Target, the lambda phage pyridoxal phosphate dependent enzyme from Shewanella: MNKILMSVTNPNGFKLELLLKQLQEEVAEKTARVAHDKSELAEKVKSNNLQIIKLLSEAEALQVESFKLMAAKAPDTGPLGYPRIGK

Starting nanobody, numbered sequentially rather than by an antibody scheme: QVQLQESGGGLVEAGGSLRLSCLGSGLTFRYYLLGWFRQAPGKEREFVASIFSNVRVTNYADSVKGRFTISRDNAKNTVYLQMSSLKPEDTAVYYCAGLNIDGNYVWGQGTQVTVSS

The two are predicted to dock like this:
Amino acid sequence: MNKILMSVTNPNGFKLELLLKQLQEEVAEKTARVAHDKSELAEKVKSNNLQIIKLLSEAEALQVESFKLMAAKAPDTGPLGYPRIGK
Amino acid sequence: QVQLQESGGGLVEAGGSLRLSCLGSGLTFRYYLLGWFRQAPGKEREFVASIFSNVRVTNYADSVKGRFTISRDNAKNTVYLQMSSLKPEDTAVYYCAGLNIDGNYVWGQGTQVTVSS
């Protein structure tokens, strides 16, 4: 599986916060297609997808917070903070 | 608990416009799939439109596409249905509904829309 996220070794990858936002939209689009369906199975799938959207939104917020914290420490306001893991 | 209250129904001539409002009460009007359904006399309740409370994604029944627009104002806890080019077959009781992450629906009491020819 190819790397998805942007990094030093994958500079054309996706920024994590943007990917999380796109996933929220795509999950919402899938869910909207069955908004009319009142069956028990469809109702469970819709409620699970609402929870998935909530979790993705919370993950996006954490990533945005991390960007703000790293930007505040960079003297030259360089690009995104250097990953601590060193990959 | 979230409660829903519709308003804006009434009598309107064919070709006219009407805007329905749905006010939510409760402090947790987040992560809902919100929407409108309608029920004409002797018919089953049918889907009209839906919108997510936190993501800008909408869906419409084919019978209303291009004529109806769903929107929301999260600051006012309100969902709207702008109806244009109204037809007599749009006559129905319109219900606001919301589905939460626990799989529970909240329904309003409904507002009557009557389109005269």

Every structure and binding effect here is computed, not measured.

## Candidate 1

Problem: The starting binder has no reliable pose, so its contacts are unknown. If we introduce Asn100→Asp + Ile101→Val + Tyr105→Arg in CDR3, should we expect improvement?

Solution: Yes, a large predicted improvement makes this the incumbent, the design we build on. Arg105 forms a salt bridge with target Glu43, though near the like-charged Lys46. Val101 packs against target Leu50 and Gln51, and Asp100 grazes Ser47 and Leu50. Charge pairing and a compact hydrophobic fit probably help, but no mutation earns sole credit.

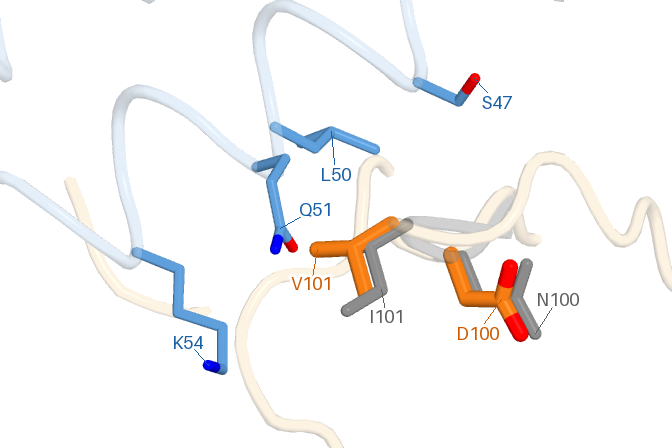
Ile101→Val and Asn100→Asp near target Ser47, Leu50 and Gln51, with old side chains gray, new ones orange and target residues blue. These views use one predicted model apiece and draw its polar contacts as dashes; the text goes by what most predictions agree on, which may be fewer bonds.

## Candidate 2

Problem: Binder Tyr31 touches target Lys54 and hydrogen-bonds to Ser57. Phe52 rests on target Ala28, Thr31, Ala32, Leu50 and Ile53, and Val101 on Leu50 and Gln51. With Tyr31→Phe + Phe52→Gly + Val101→Leu, would predicted binding get stronger?

Solution: No, it would weaken sharply, with no credible pose predicted. Glycine likely leaves a broad, mostly nonpolar patch uncovered.

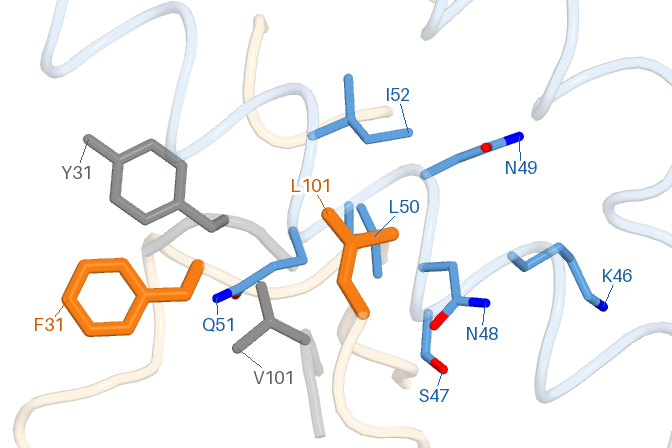
Tyr31→Phe and Val101→Leu overlaid on the incumbent's pose, with target Ser47, Leu50 and Gln51.

## Candidate 3

Problem: Binder Leu99 lies against target Lys46 and Leu50, while Gly103 skims Ser47. Could Leu99→Gly + Gly103→Arg give a tighter modelled hold?

Solution: No, the modelled hold is far looser and the placement uncertain. Lost hydrophobic packing and added positive charge near the target's lysines are both plausible causes.

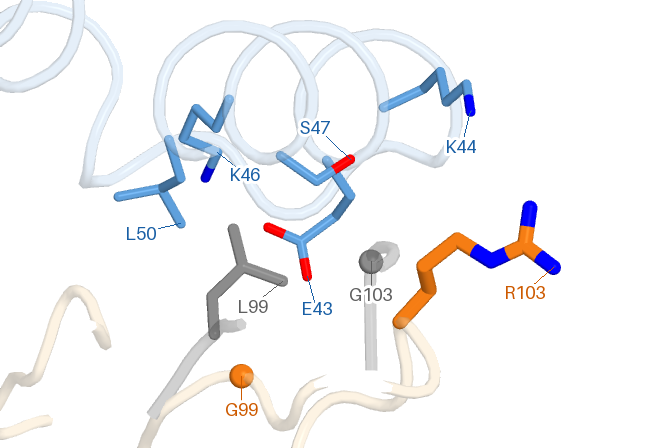
Leu99→Gly and Gly103→Arg overlaid on the incumbent's pose, with target Lys44, Lys46 and Leu50.

## Candidate 4

Problem: In CDR2, Asn59 touches target Ala32 and hydrogen-bonds to its backbone, while CDR3's Gly103 brushes Ser47. Does Asn59→Leu + Gly103→Arg strengthen predicted binding?

Solution: No, predicted binding gets much weaker, without a dependable pose. Leucine's side chain cannot make that hydrogen bond, and arginine at 103 is again suspect.

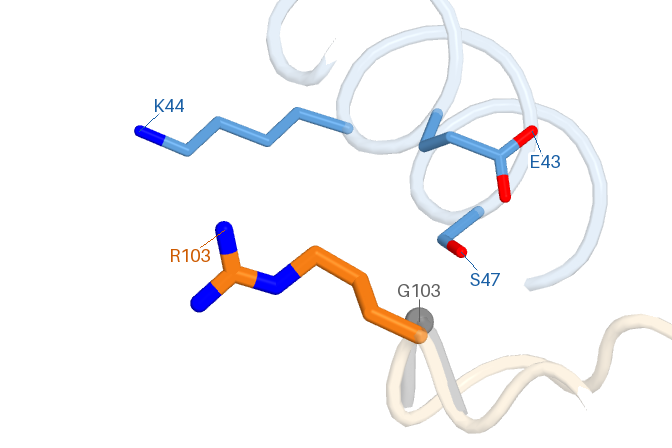
Gly103→Arg near target Glu43, Lys44 and Ser47.

## Candidate 5

Problem: Binder Tyr31 meets target Lys54 and Ser57, Val57 meets Ala28 and Glu29, and Leu99 meets Lys46 and Leu50. Should we expect improvement from Tyr31→His + Val57→Arg + Leu99→Phe?

Solution: No, expect a steep decline and no settled pose. The larger side chains at 57 and 99 may crowd the target's helices.

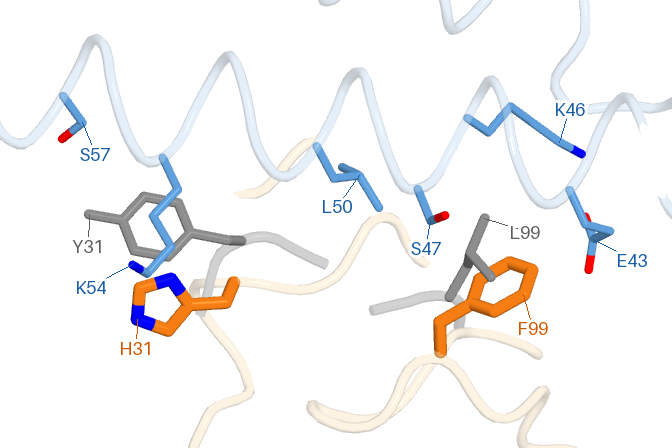
Leu99→Phe and Tyr31→His overlaid on the incumbent's pose, with target Lys46, Leu50, Lys54 and Ser57.

## Candidate 6

Problem: Binder Val57 sits on target Ala28 and Glu29, Asp100 grazes Ser47 and Leu50, and Val101 covers Leu50 and Gln51. If the binder carried Val57→Leu + Asp100→Ile + Val101→Asp, would computed binding strengthen?

Solution: No, computed binding would fall greatly, leaving no trustworthy pose. Burying aspartate's charge against target Leu50 is one likely cost.

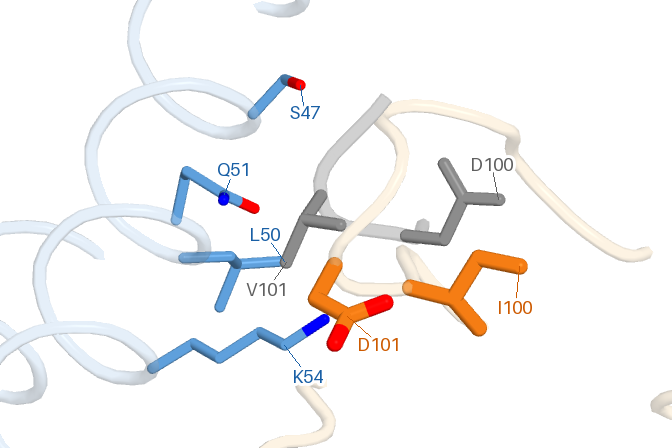
Val101→Asp and Asp100→Ile near target Ser47, Leu50 and Gln51.

## Candidate 7

Problem: Binder Tyr31 hydrogen-bonds to target Ser57, while Asp100 and Gly103 lightly touch Ser47. Could Tyr31→Phe + Asp100→Gly + Gly103→Ser tighten the predicted hold?

Solution: No, the predicted hold stays similar, and the incumbent stands. Phe31 loses the hydrogen bond but packs against target Ile53, Lys54 and Ser57. The backbone of Gly100 hydrogen-bonds to target Ser47, as does Ser103. Gains and losses may cancel.

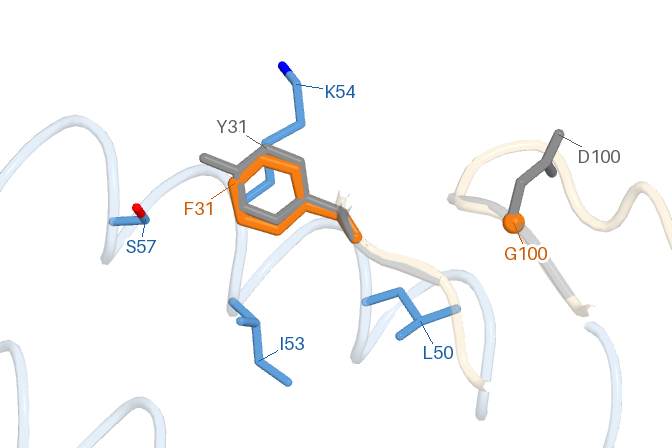
Tyr31→Phe and Asp100→Gly near target Leu50, Ile53, Lys54 and Ser57.

## Candidate 8

Problem: Binder Arg30 makes no lasting contact, Val101 meets target Leu50 and Gln51, and Arg105 pairs with Glu43. Does Arg30→Glu + Val101→Ile + Arg105→Trp strengthen modelled binding?

Solution: No, modelled binding gets far weaker and the pose becomes doubtful. Tryptophan cannot keep the salt bridge, and isoleucine may fit less well than valine.

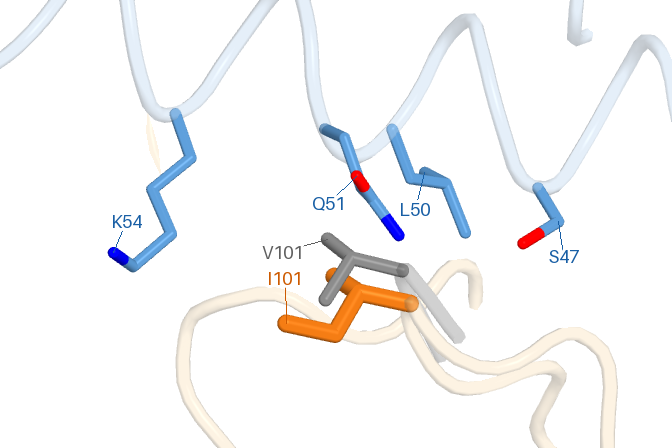
Val101→Ile near target Leu50 and Gln51.

## Candidate 9

Problem: Binder Asp100 skims target Ser47 and Leu50, and Val101 presses on Leu50 and Gln51. If we introduce Asp100→Leu + Val101→Gln, should we expect improvement?

Solution: No, expect a large decline, with no convincing placement. Glutamine may be too long and polar for valine's spot, while leucine may disturb the loop.

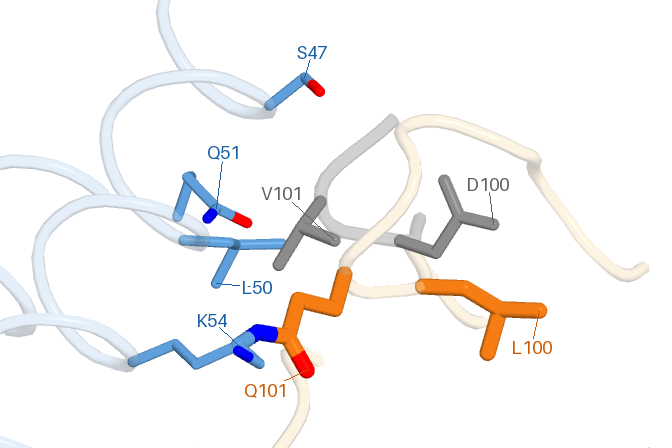
Val101→Gln and Asp100→Leu near target Ser47, Leu50 and Gln51.

## Candidate 10

Problem: Binder Leu33 contacts target Ala35 and Leu50, Val55 contacts Gln24, Glu25 and Ala28, and Asp100 brushes Ser47 and Leu50. Would Leu33→His + Val55→Leu + Asp100→Met make predicted binding stronger?

Solution: No, it would weaken greatly, with no reliable pose predicted. Polar histidine may be a poor partner for the two nonpolar residues that Leu33 covers.

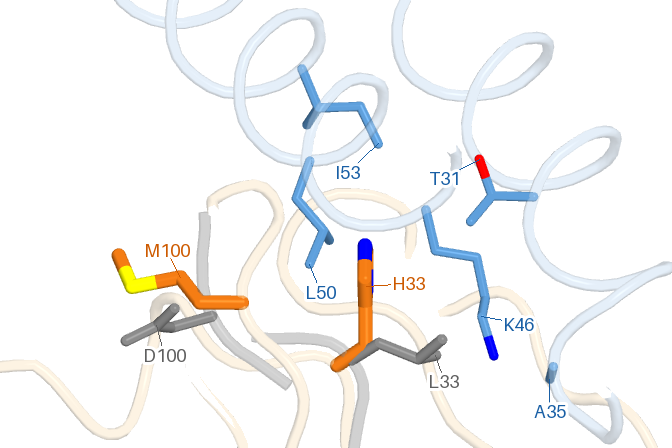
Leu33→His and Asp100→Met overlaid on the incumbent's pose, with target Ala35 and Leu50.

## Candidate 11

Problem: Binder Phe29 has no steady partner on the target, Val101 meets Leu50 and Gln51, and Arg105 bridges to Glu43. Could Phe29→Gly + Val101→Ile + Arg105→Tyr tighten the computed hold?

Solution: No, the computed hold is much looser and the pose unresolved. Positions 101 and 105 revert to their starting residues, suggesting that at least one matters, though glycine could also destabilize CDR1.

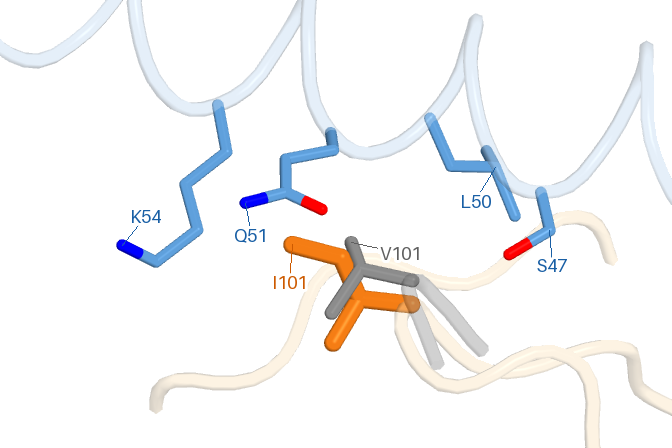
Val101→Ile near target Ser47, Leu50, Gln51 and Lys54.

## Candidate 12

Problem: Binder Arg30 lacks a steady contact, Tyr31 engages target Lys54 and Ser57, and Asp100 grazes Ser47 and Leu50. Does Arg30→Glu + Tyr31→Asn + Asp100→Ser strengthen predicted binding?

Solution: No, predicted binding stays roughly level, so we keep the incumbent. Glu30 remains unengaged, Ser100 grazes the same residues, and Asn31 retains only target Lys54. Binder Leu33 also loses Ala35. The hydrogen bond to target Ser57 appears dispensable.

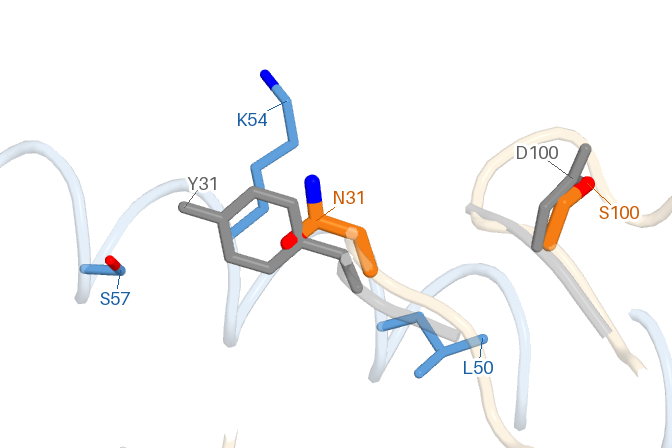
Tyr31→Asn and Asp100→Ser near target Leu50, Lys54 and Ser57.

## Candidate 13

Problem: Binder Phe52 covers the patch around target Ala28 and Ile53, and Gly103 skims Ser47. Should we expect Phe52→Ser + Gly103→Lys to improve the binder?

Solution: No, expect a severe decline and no clear pose. Two earlier suspects recur together: a small residue at 52 and a long, positive one at 103.

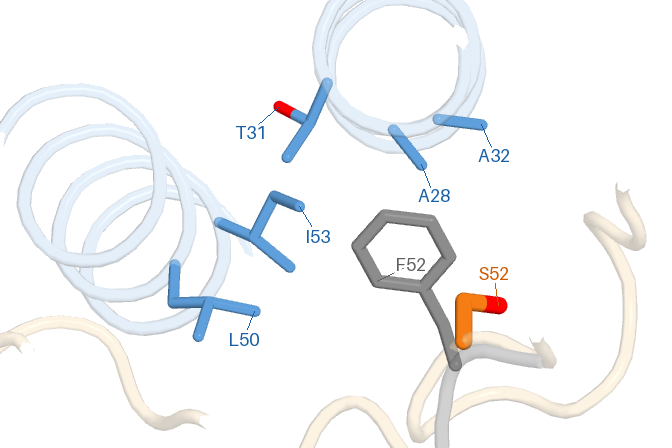
Phe52→Ser overlaid on the incumbent's pose, with target Ala28, Thr31, Ala32, Leu50 and Ile53.

## Candidate 14

Problem: Binder Tyr31 meets target Lys54 and Ser57, Leu99 meets Lys46 and Leu50, and Asp100 brushes Ser47 and Leu50. With Tyr31→Val + Leu99→Met + Asp100→Glu, would modelled binding get stronger?

Solution: No, modelled binding would drop sharply, and the placement is uncertain. The mutations at 99 and 100 are chemically mild, and the contacts do not explain so large a loss.

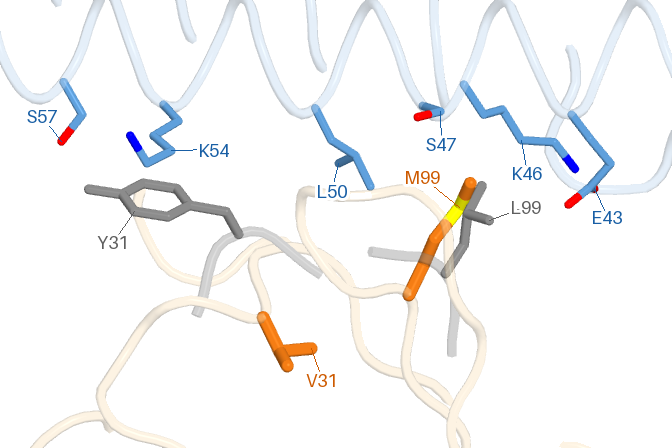
Leu99→Met and Tyr31→Val near target Lys46, Leu50, Lys54 and Ser57.

## Candidate 15

Problem: Binder Tyr32 just reaches target Leu50, part of the patch under Phe52. Could Tyr32→Met + Phe52→Leu give a tighter predicted hold?

Solution: No, the predicted hold stays similar, and the incumbent remains. Met32 has no steady contact, and Val55 loses target Glu25. Leu52 gives up target Ala32 but keeps Ala28, Thr31, Leu50 and Ile53, suggesting that hydrophobic bulk matters more here than an aromatic ring.

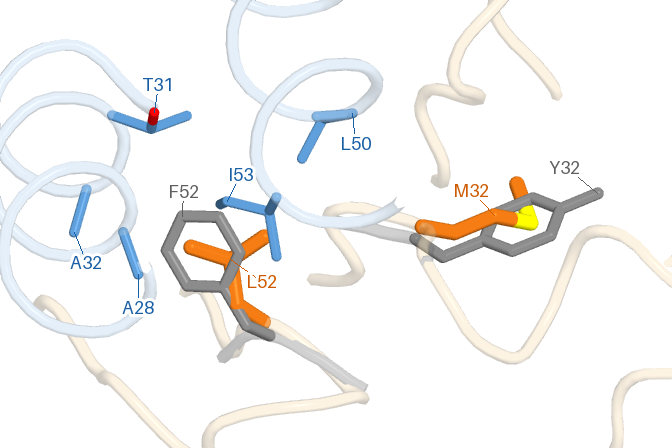
Phe52→Leu and Tyr32→Met near target Ala28, Thr31, Leu50 and Ile53.

## Candidate 16

Problem: Binder Arg30 makes no lasting contact, and Gly103 only grazes target Ser47. Does Arg30→Glu + Gly103→Ala strengthen predicted binding?

Solution: Yes, predicted binding strengthens, and this becomes the incumbent. Ala103 packs against target Lys44, Tyr31 gains target Ile53, and Glu30 stays unengaged. Alanine's methyl group plausibly fills a space too small for arginine or lysine, though neither mutation is tested alone.

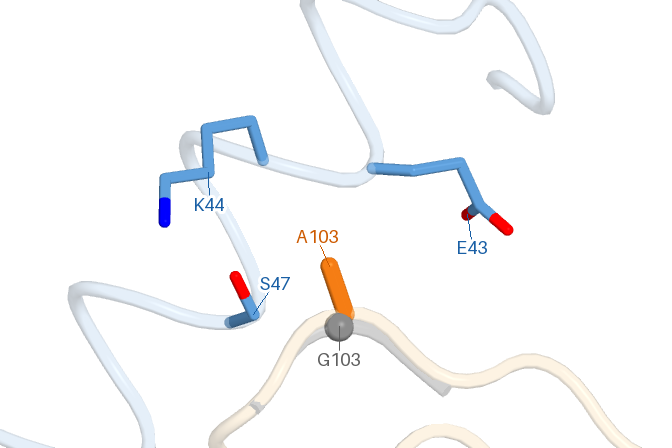
Gly103→Ala near target Glu43, Lys44 and Ser47.

## What this target wants

Candidate 16 is the best design, predicted to bind far better than the start. It carries Arg30→Glu + Asn100→Asp + Ile101→Val + Gly103→Ala + Tyr105→Arg.

Its sequence: QVQLQESGGGLVEAGGSLRLSCLGSGLTFEYYLLGWFRQAPGKEREFVASIFSNVRVTNYADSVKGRFTISRDNAKNTVYLQMSSLKPEDTAVYYCAGLDVDANRVWGQGTQVTVSS

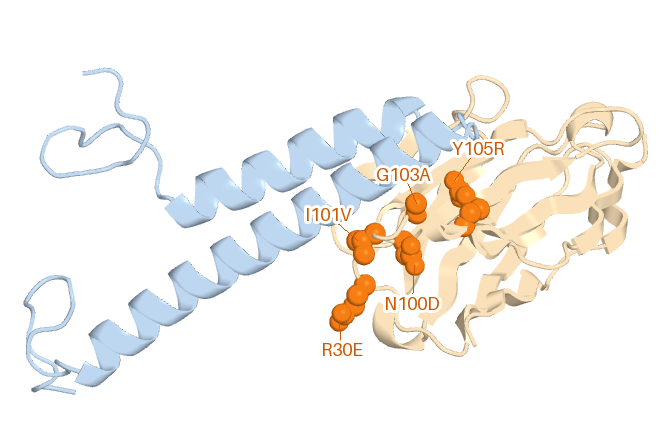
The final complex, with the target pale blue, the binder pale orange and side chains that differ from the start as orange spheres.

The modelled interface is only moderately certain, and mutations always come in groups, so each position's preferences are inferred.

The predictions favor hydrophobic cover around target Leu50, supplied by binder Leu33, Phe52, Leu99 and Val101, with leucine tolerated at 52. Along the target helix bearing Ala28 and Ala32, they favor keeping compact Val55 and Val57 and the hydrogen-bonding Asn59. Framework Phe37, Phe47 and Trp107, never varied, rest on the target loop containing Ala35, His36 and Lys38.

In CDR3, the predictions favor Arg105 opposite target Glu43, a small residue such as alanine at 103, and aspartate, serine or glycine at 100. Binder position 31 accepts tyrosine, phenylalanine or asparagine. The predictions argue against tiny residues at 52, long positive ones at 103, bulkier ones at 100 and aromatics at 105, and against replacing Leu99 or Val101.